# Reading a nanobody interface with ApaG

A lone arginine supplies the only charged side chain in this patch of Shewanella protein ApaG, a surface made mostly of strands, with a little helix and loop alongside. What should a nanobody offer it?

Target sequence: MSFPIDSIKIKVESHFLAQQSSLLEGKYVFSYTVTIVNLSDINVTLKSRHWIITDANGAESQVKGPGVVGETPTIAPNNAYQYTSGTVFETPVGFMHGRYTMESGLGETFEASIPSFRLAMPGVMQ

Starting nanobody: QVQLVESGGGLVQPGGSLRLSCAASGSNFILWDSGWYRQAPGEQRESVASMDFLFSTEYADSVKGRFTISRDNAKNTVALQMNSLKPEDTAVYYCHAVLNLGGQRGNYWGQGTQVTVSS

Every structure and outcome here reflects a computer model's picture of the interface, with nothing measured at the bench. Numbering runs sequentially along each chain, without an antibody scheme. Mutations always alter the binder, and each design is compared with the working design, the best so far.

## Design 1

Binder Gly103, in CDR3, hydrogen-bonds through its backbone to target Tyr32, Val69 and Ser85. What does p.Gly103Ala do?

Prediction: Computed binding goes down, and glycine stays. The variant cannot be placed reliably. Perhaps this position needs glycine's small size or backbone freedom.

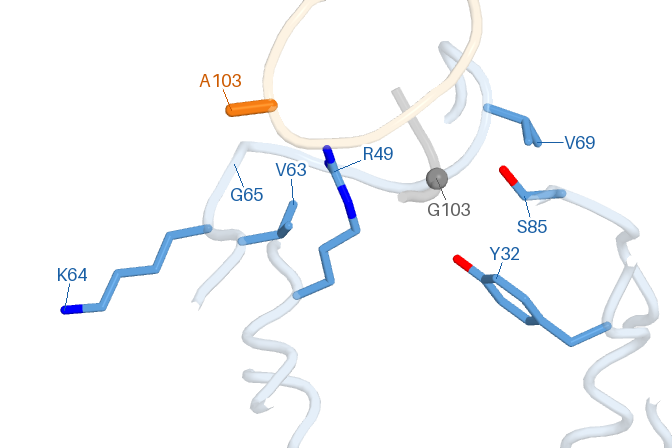
p.Gly103Ala is laid onto the earlier pose near target Tyr32, Val69 and Ser85, with old side chains gray, new ones orange and target residues blue. Here and below, any dashes link polar atoms that lie close in one sampled model; the text counts only contacts that most of the models share.

## Design 2

Binder Phe55, in CDR2, rests against the target's helical Gln19 and Gln20, while Asn100 in CDR3 grazes target Ser85 and Gly86. How does p.Phe55Lys + p.Asn100Ser fare?

Prediction: The pair is predicted to be strongly deleterious and is dropped. No dependable pose emerges. Trading a ring for a charge may spoil packing against the helix, though either mutation could be responsible.

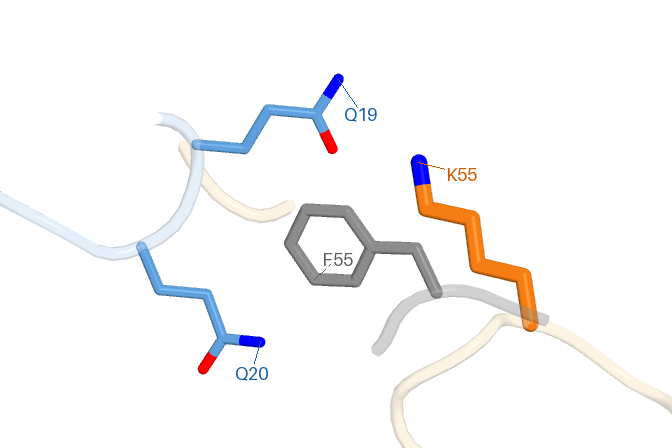
p.Phe55Lys is shown beside target Gln19 and Gln20.

## Design 3

In CDR1, binder Ile30 leans on target Val29. What follows from shortening it with p.Ile30Ala?

Prediction: Computed binding goes up, making this the working design. Ala30 keeps Val29 and adds target Gln20, while binder Phe53 gains contact with target Gly86. The smaller side chain probably lets the loops settle closer.

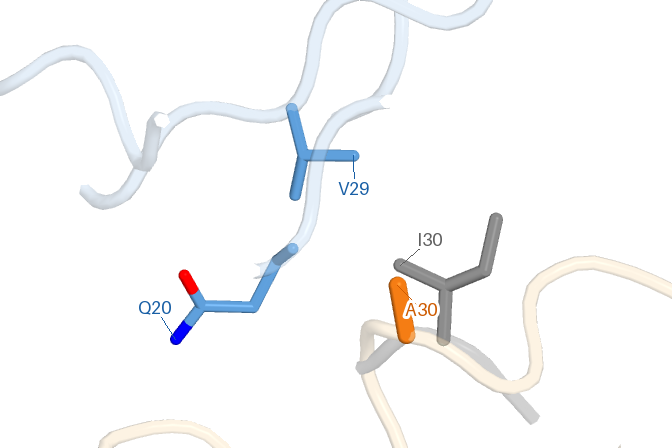
p.Ile30Ala appears with target Gln20 and Val29.

## Design 4

Binder Phe53, in CDR2, lies against target Leu17, Ser31, Ser85 and Gly86, and Arg105 in CDR3 against target Val69. Binder Ala30 and Gly103 make the contacts already described. What comes of p.Ala30Asn + p.Phe53Gln + p.Gly103Asn + p.Arg105Tyr?

Prediction: The predicted effect is strongly negative, so none is kept. The complex has no trustworthy arrangement, and with four contact positions altered, the cause cannot be isolated.

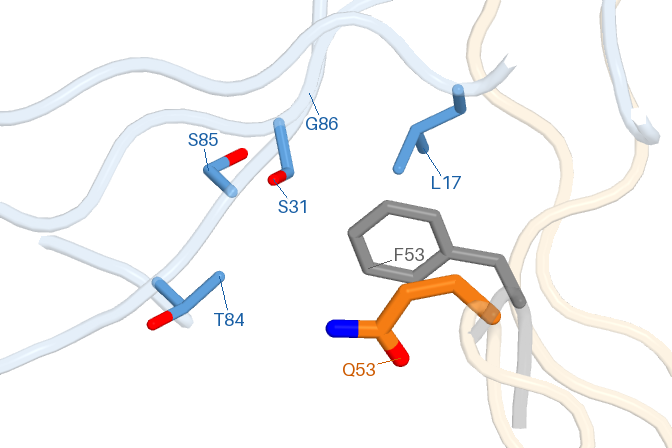
p.Phe53Gln is laid onto the earlier pose near target Leu17, Ser31 and Ser85.

## Design 5

Take just binder Phe53, spanning target Leu17 and the nearby strands, and binder Arg105, on target Val69. What about p.Phe53Leu + p.Arg105Val?

Prediction: Computed binding falls sharply, and both are discarded. Leu53 retains Leu17 and a backbone hydrogen bond to target Gln20, but loses Ser31, Ser85 and Gly86. Val105 still meets Val69, and binder Asn100 gains hydrogen bonds to target Thr84 and Ser85. The likely cost is that leucine cannot cover the strands as a flat ring does.

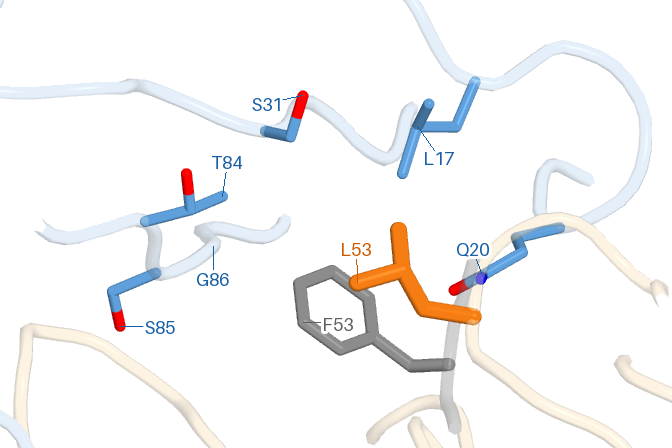
p.Phe53Leu is shown among target Leu17, Gln20, Ser31, Ser85 and Gly86.

## Design 6

Binder Asn28 only brushes target Val88, and binder Gln104 skims target Arg49 and Ser85. Which way does p.Asn28Leu + p.Gln104Glu go?

Prediction: It is predicted to be deleterious and is set aside. Yet Leu28 sits against Val88, and Glu104 forms a salt bridge with Arg49. These attractive-looking contacts do not explain the result.

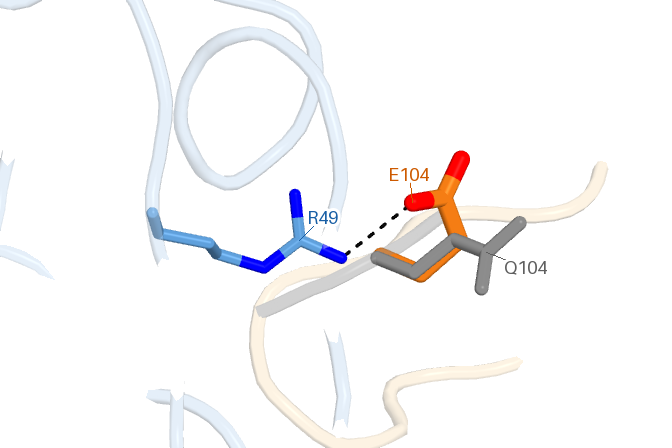
p.Gln104Glu appears beside target Arg49.

## Design 7

Binder Asn28 lies at the edge of target Val88, and binder Ala30 touches target Gln20 and Val29. What happens with p.Asn28Val + p.Ala30Leu?

Prediction: Computed binding drops steeply, and the working design stands. The pose becomes uncertain. Bulk at position 30 is a plausible cause, given alanine's advantage over isoleucine, but Val28 may contribute.

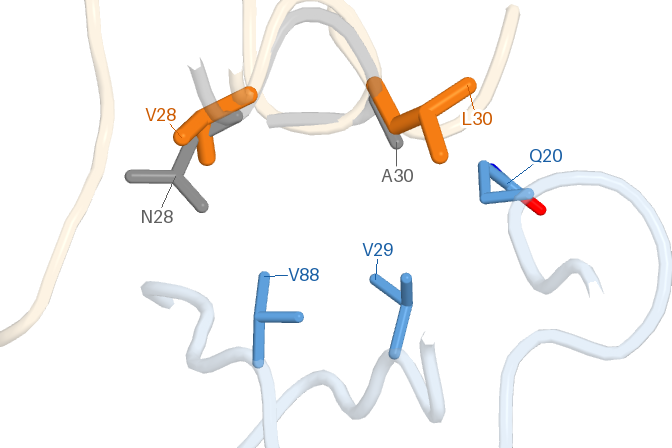
p.Asn28Val + p.Ala30Leu is shown with target Gln20, Val29 and Val88.

## Design 8

Binder Leu54 contacts target Leu17, and its neighbor Phe55 covers target Gln19 and Gln20. How does the interface take p.Leu54Ile + p.Phe55Thr?

Prediction: The predicted effect is negative, and neither is retained. Ile54 still reaches Leu17, but Thr55 hardly meets the glutamines, suggesting that threonine is too short.

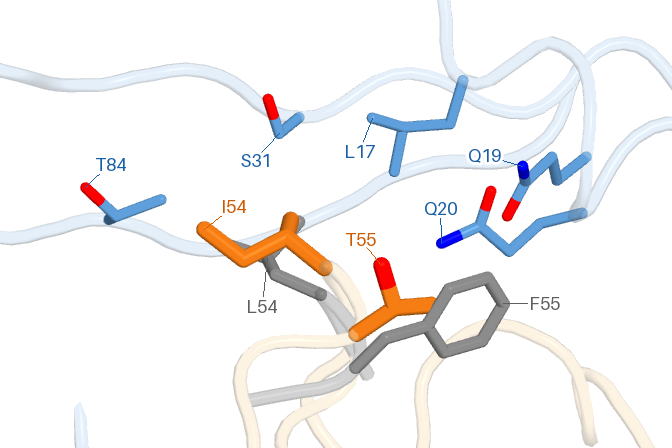
p.Leu54Ile + p.Phe55Thr appears with target Leu17, Gln19 and Gln20.

## Design 9

The ring of binder Phe53 touches target Leu17, Ser31, Ser85 and Gly86. What does p.Phe53Thr do alone?

Prediction: Computed binding goes far down, so phenylalanine remains. No convincing pose is found. This single mutation shows that the position matters, probably because of the ring's broad surface.

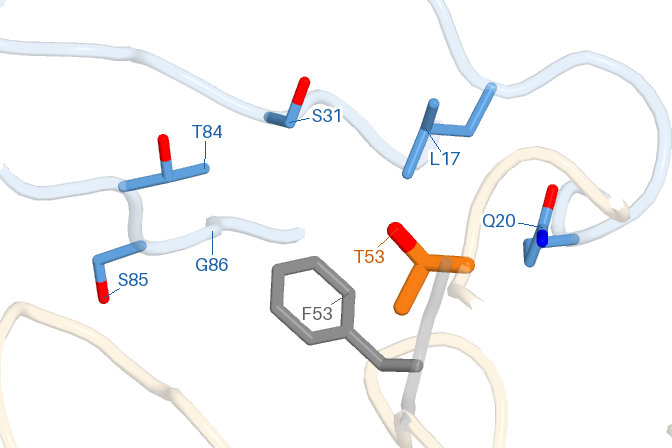
p.Phe53Thr is shown among target Leu17, Ser31, Ser85 and Gly86.

## Design 10

With binder Phe55 on target Gln19 and Gln20, and binder Asn100 just reaching target Ser85 and Gly86, what should we expect of p.Phe55Tyr + p.Asn100Gln?

Prediction: The pair is predicted to be deleterious and is left behind. Tyr55 keeps both glutamines, Gln100 makes only glancing contacts, and binder Ala30 loses target Val29. The larger side chains may nudge CDR1 out of place.

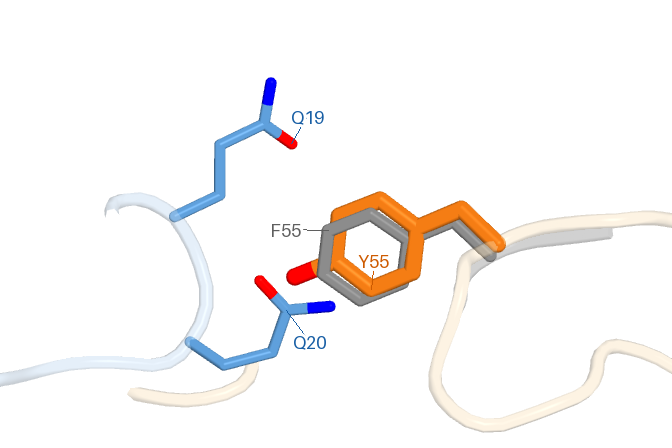
p.Phe55Tyr appears beside target Gln19 and Gln20.

## Design 11

Binder Leu101 and Gln104 both lightly touch target Arg49 and Ser85, and Leu101 also grazes target Gly86 and Thr87. Where does p.Leu101Tyr + p.Gln104Gly lead?

Prediction: The predicted effect is positive, and both join the working design. Tyr101 nestles against target Val63 and Thr87, Gly104 stays peripheral, and binder Asn100 gains a backbone-to-backbone hydrogen bond with Gly86. The ring may supply packing while glycine relaxes the loop, but their shares are unknown.

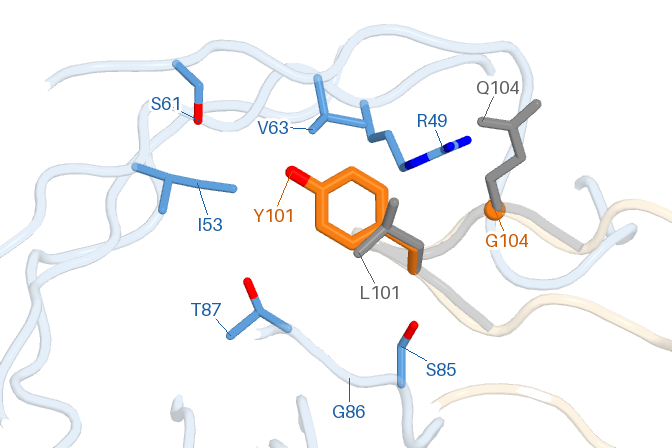
p.Leu101Tyr + p.Gln104Gly is shown with target Arg49, Val63 and Thr87.

## Design 12

Binder Gly102 hydrogen-bonds through its backbone to target Arg49 and Gly86, while binder Ala30 meets target Gln20 and Val29. What results from p.Ala30Asn + p.Gly102His?

Prediction: Computed binding goes down, and the pair is dropped. Asn30 keeps Val29 and hydrogen-bonds to the Gln20 backbone. His102 keeps its backbone bonds and adds target Ile53, Val63 and Thr87. However, binder Phe53 loses target Ser31, binder Tyr101 loses Val63, and binder Asn100 loses its bond to Gly86. The added bulk seems to displace existing contacts.

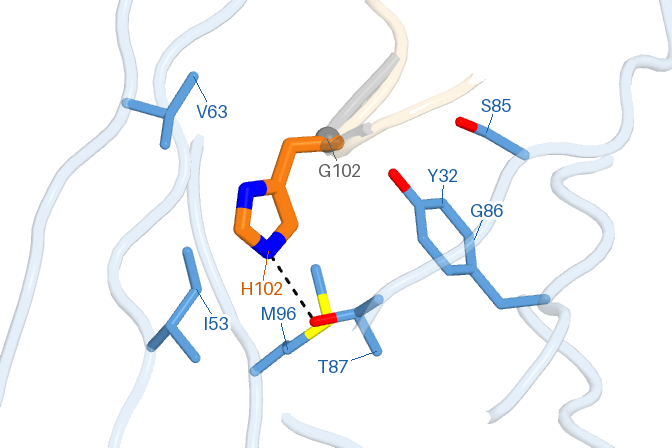
p.Gly102His appears among target Ile53, Val63, Gly86 and Thr87.

## Design 13

Binder Gly102 holds target Arg49 and Gly86, and binder Arg105 lies along target Val69. How does p.Gly102Tyr + p.Arg105Asn turn out?

Prediction: It is predicted to be highly deleterious and is not adopted. Tyr102 touches target Val63 but forfeits both backbone bonds, and Asn105 has no lasting partner. Binder Asn100 loses its Gly86 bond and Tyr101 its packing, although binder Asn28 gains target Val88. A large ring at 102 probably pries CDR3 away.

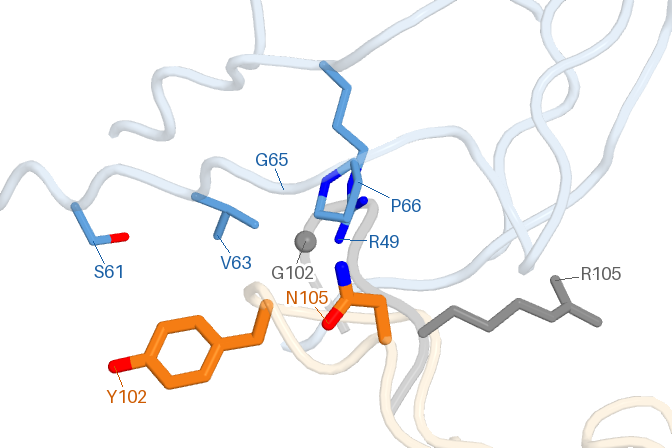
p.Gly102Tyr + p.Arg105Asn is shown near target Arg49 and Val63, with the old binder laid onto the new pose.

## Design 14

Neither binder Glu58 in CDR2 nor Gly106 in CDR3 consistently touches the target. What is the effect of p.Glu58Asn + p.Gly106Glu?

Prediction: The pair is predicted to be beneficial and is carried forward. Neither new residue engages ApaG steadily, so contacts offer no explanation. A change in loop shape or charge distribution is possible.

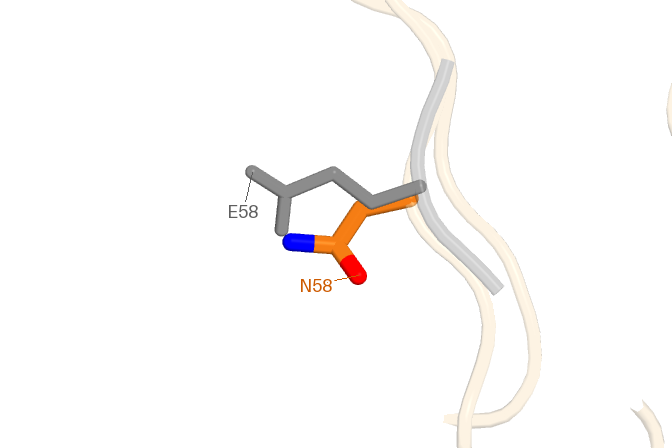
p.Glu58Asn is shown with no target residue near enough to draw.

## Design 15

Binder Asn28 brushes target Val88, Phe55 covers the target's helical glutamines, Ser56 has no regular partner, and Gly102 bonds to target Arg49 and Gly86. What about p.Asn28Tyr + p.Phe55Leu + p.Ser56Lys + p.Gly102Ala?

Prediction: Computed binding goes up, and all four enter the working design. Tyr28 rests on Val88, Leu55 keeps both glutamines, and Lys56 makes no stable contact. Ala102 preserves both backbone bonds and adds target Val63. Extra packing without disruption is a likely reason, though no single mutation can take the credit.

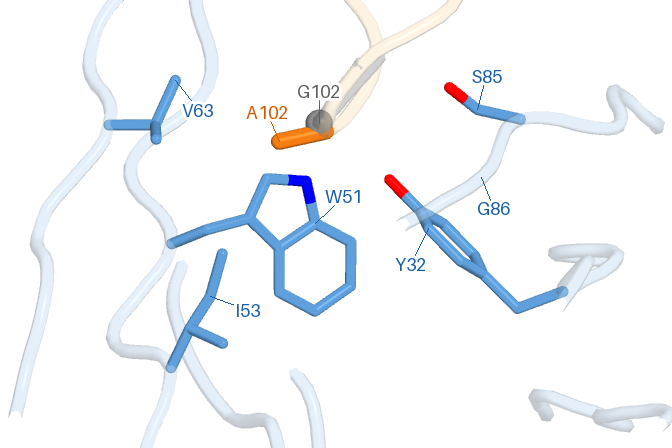
p.Gly102Ala appears among target Ile53, Val63 and Gly86.

## Design 16

Binder Tyr101 sits against target Val63 and Thr87. What does removing its hydroxyl with p.Tyr101Phe do?

Prediction: The mutation is predicted to be neutral, so tyrosine stays. Phe101 keeps both contacts, though binder Ala30 loses target Gln20. The ring appears to matter more than the hydroxyl.

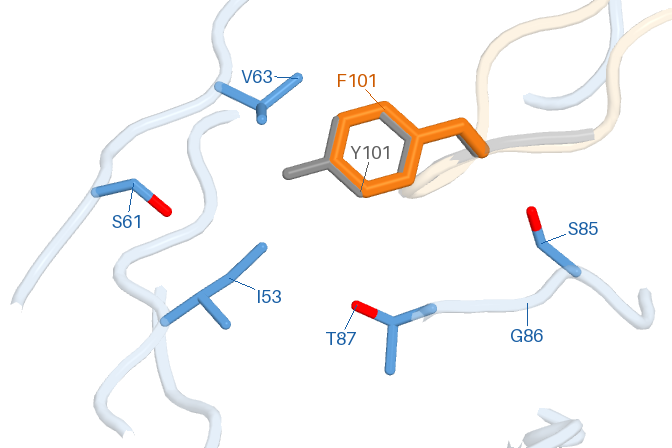
p.Tyr101Phe is shown with target Val63 and Thr87.

## What does ApaG want from a binder?

Design 15 is the best overall, with a confidently modelled interface and predicted binding far above the start.

Final sequence: QVQLVESGGGLVQPGGSLRLSCAASGSYFALWDSGWYRQAPGEQRESVASMDFLLKTNYADSVKGRFTISRDNAKNTVALQMNSLKPEDTAVYYCHAVLNYAGGRENYWGQGTQVTVSS

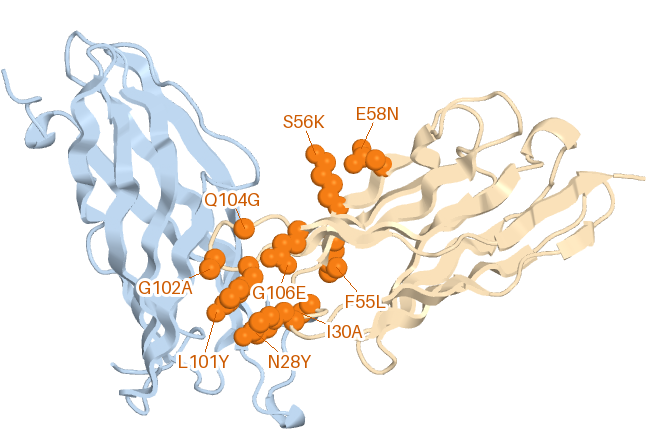
The whole final complex shows the target in pale blue and the binder in pale orange, with side chains that differ from the start as orange spheres.

In CDR2, the predictions favor phenylalanine at binder position 53, spanning target Leu17, Ser31, Ser85 and Gly86. Beside it, they favor Leu54 on target Leu17 and a sizable nonpolar residue at 55, leucine or phenylalanine, against target Gln19 and Gln20. In CDR1 they favor a small alanine at 30, with binder Tyr28 and the unvaried Leu31 meeting target Val88.

In CDR3, the predictions favor backbone hydrogen bonds from binder positions 100, 102 and 103 to target Tyr32, Arg49, Val69, Ser85 and Gly86. These go with glycine at 103 and glycine or alanine at 102, flanked by an aromatic ring at 101 on target Val63 and Thr87, and by binder Arg105 on target Val69.

They argue against shrinking position 53 or adding a side chain at 103. Less directly, since the mutations come in combinations, they disfavor bulk at 30 or 102 and short or charged residues at 55. A new contact, even a salt bridge to the site's lone arginine, does not guarantee better predicted binding.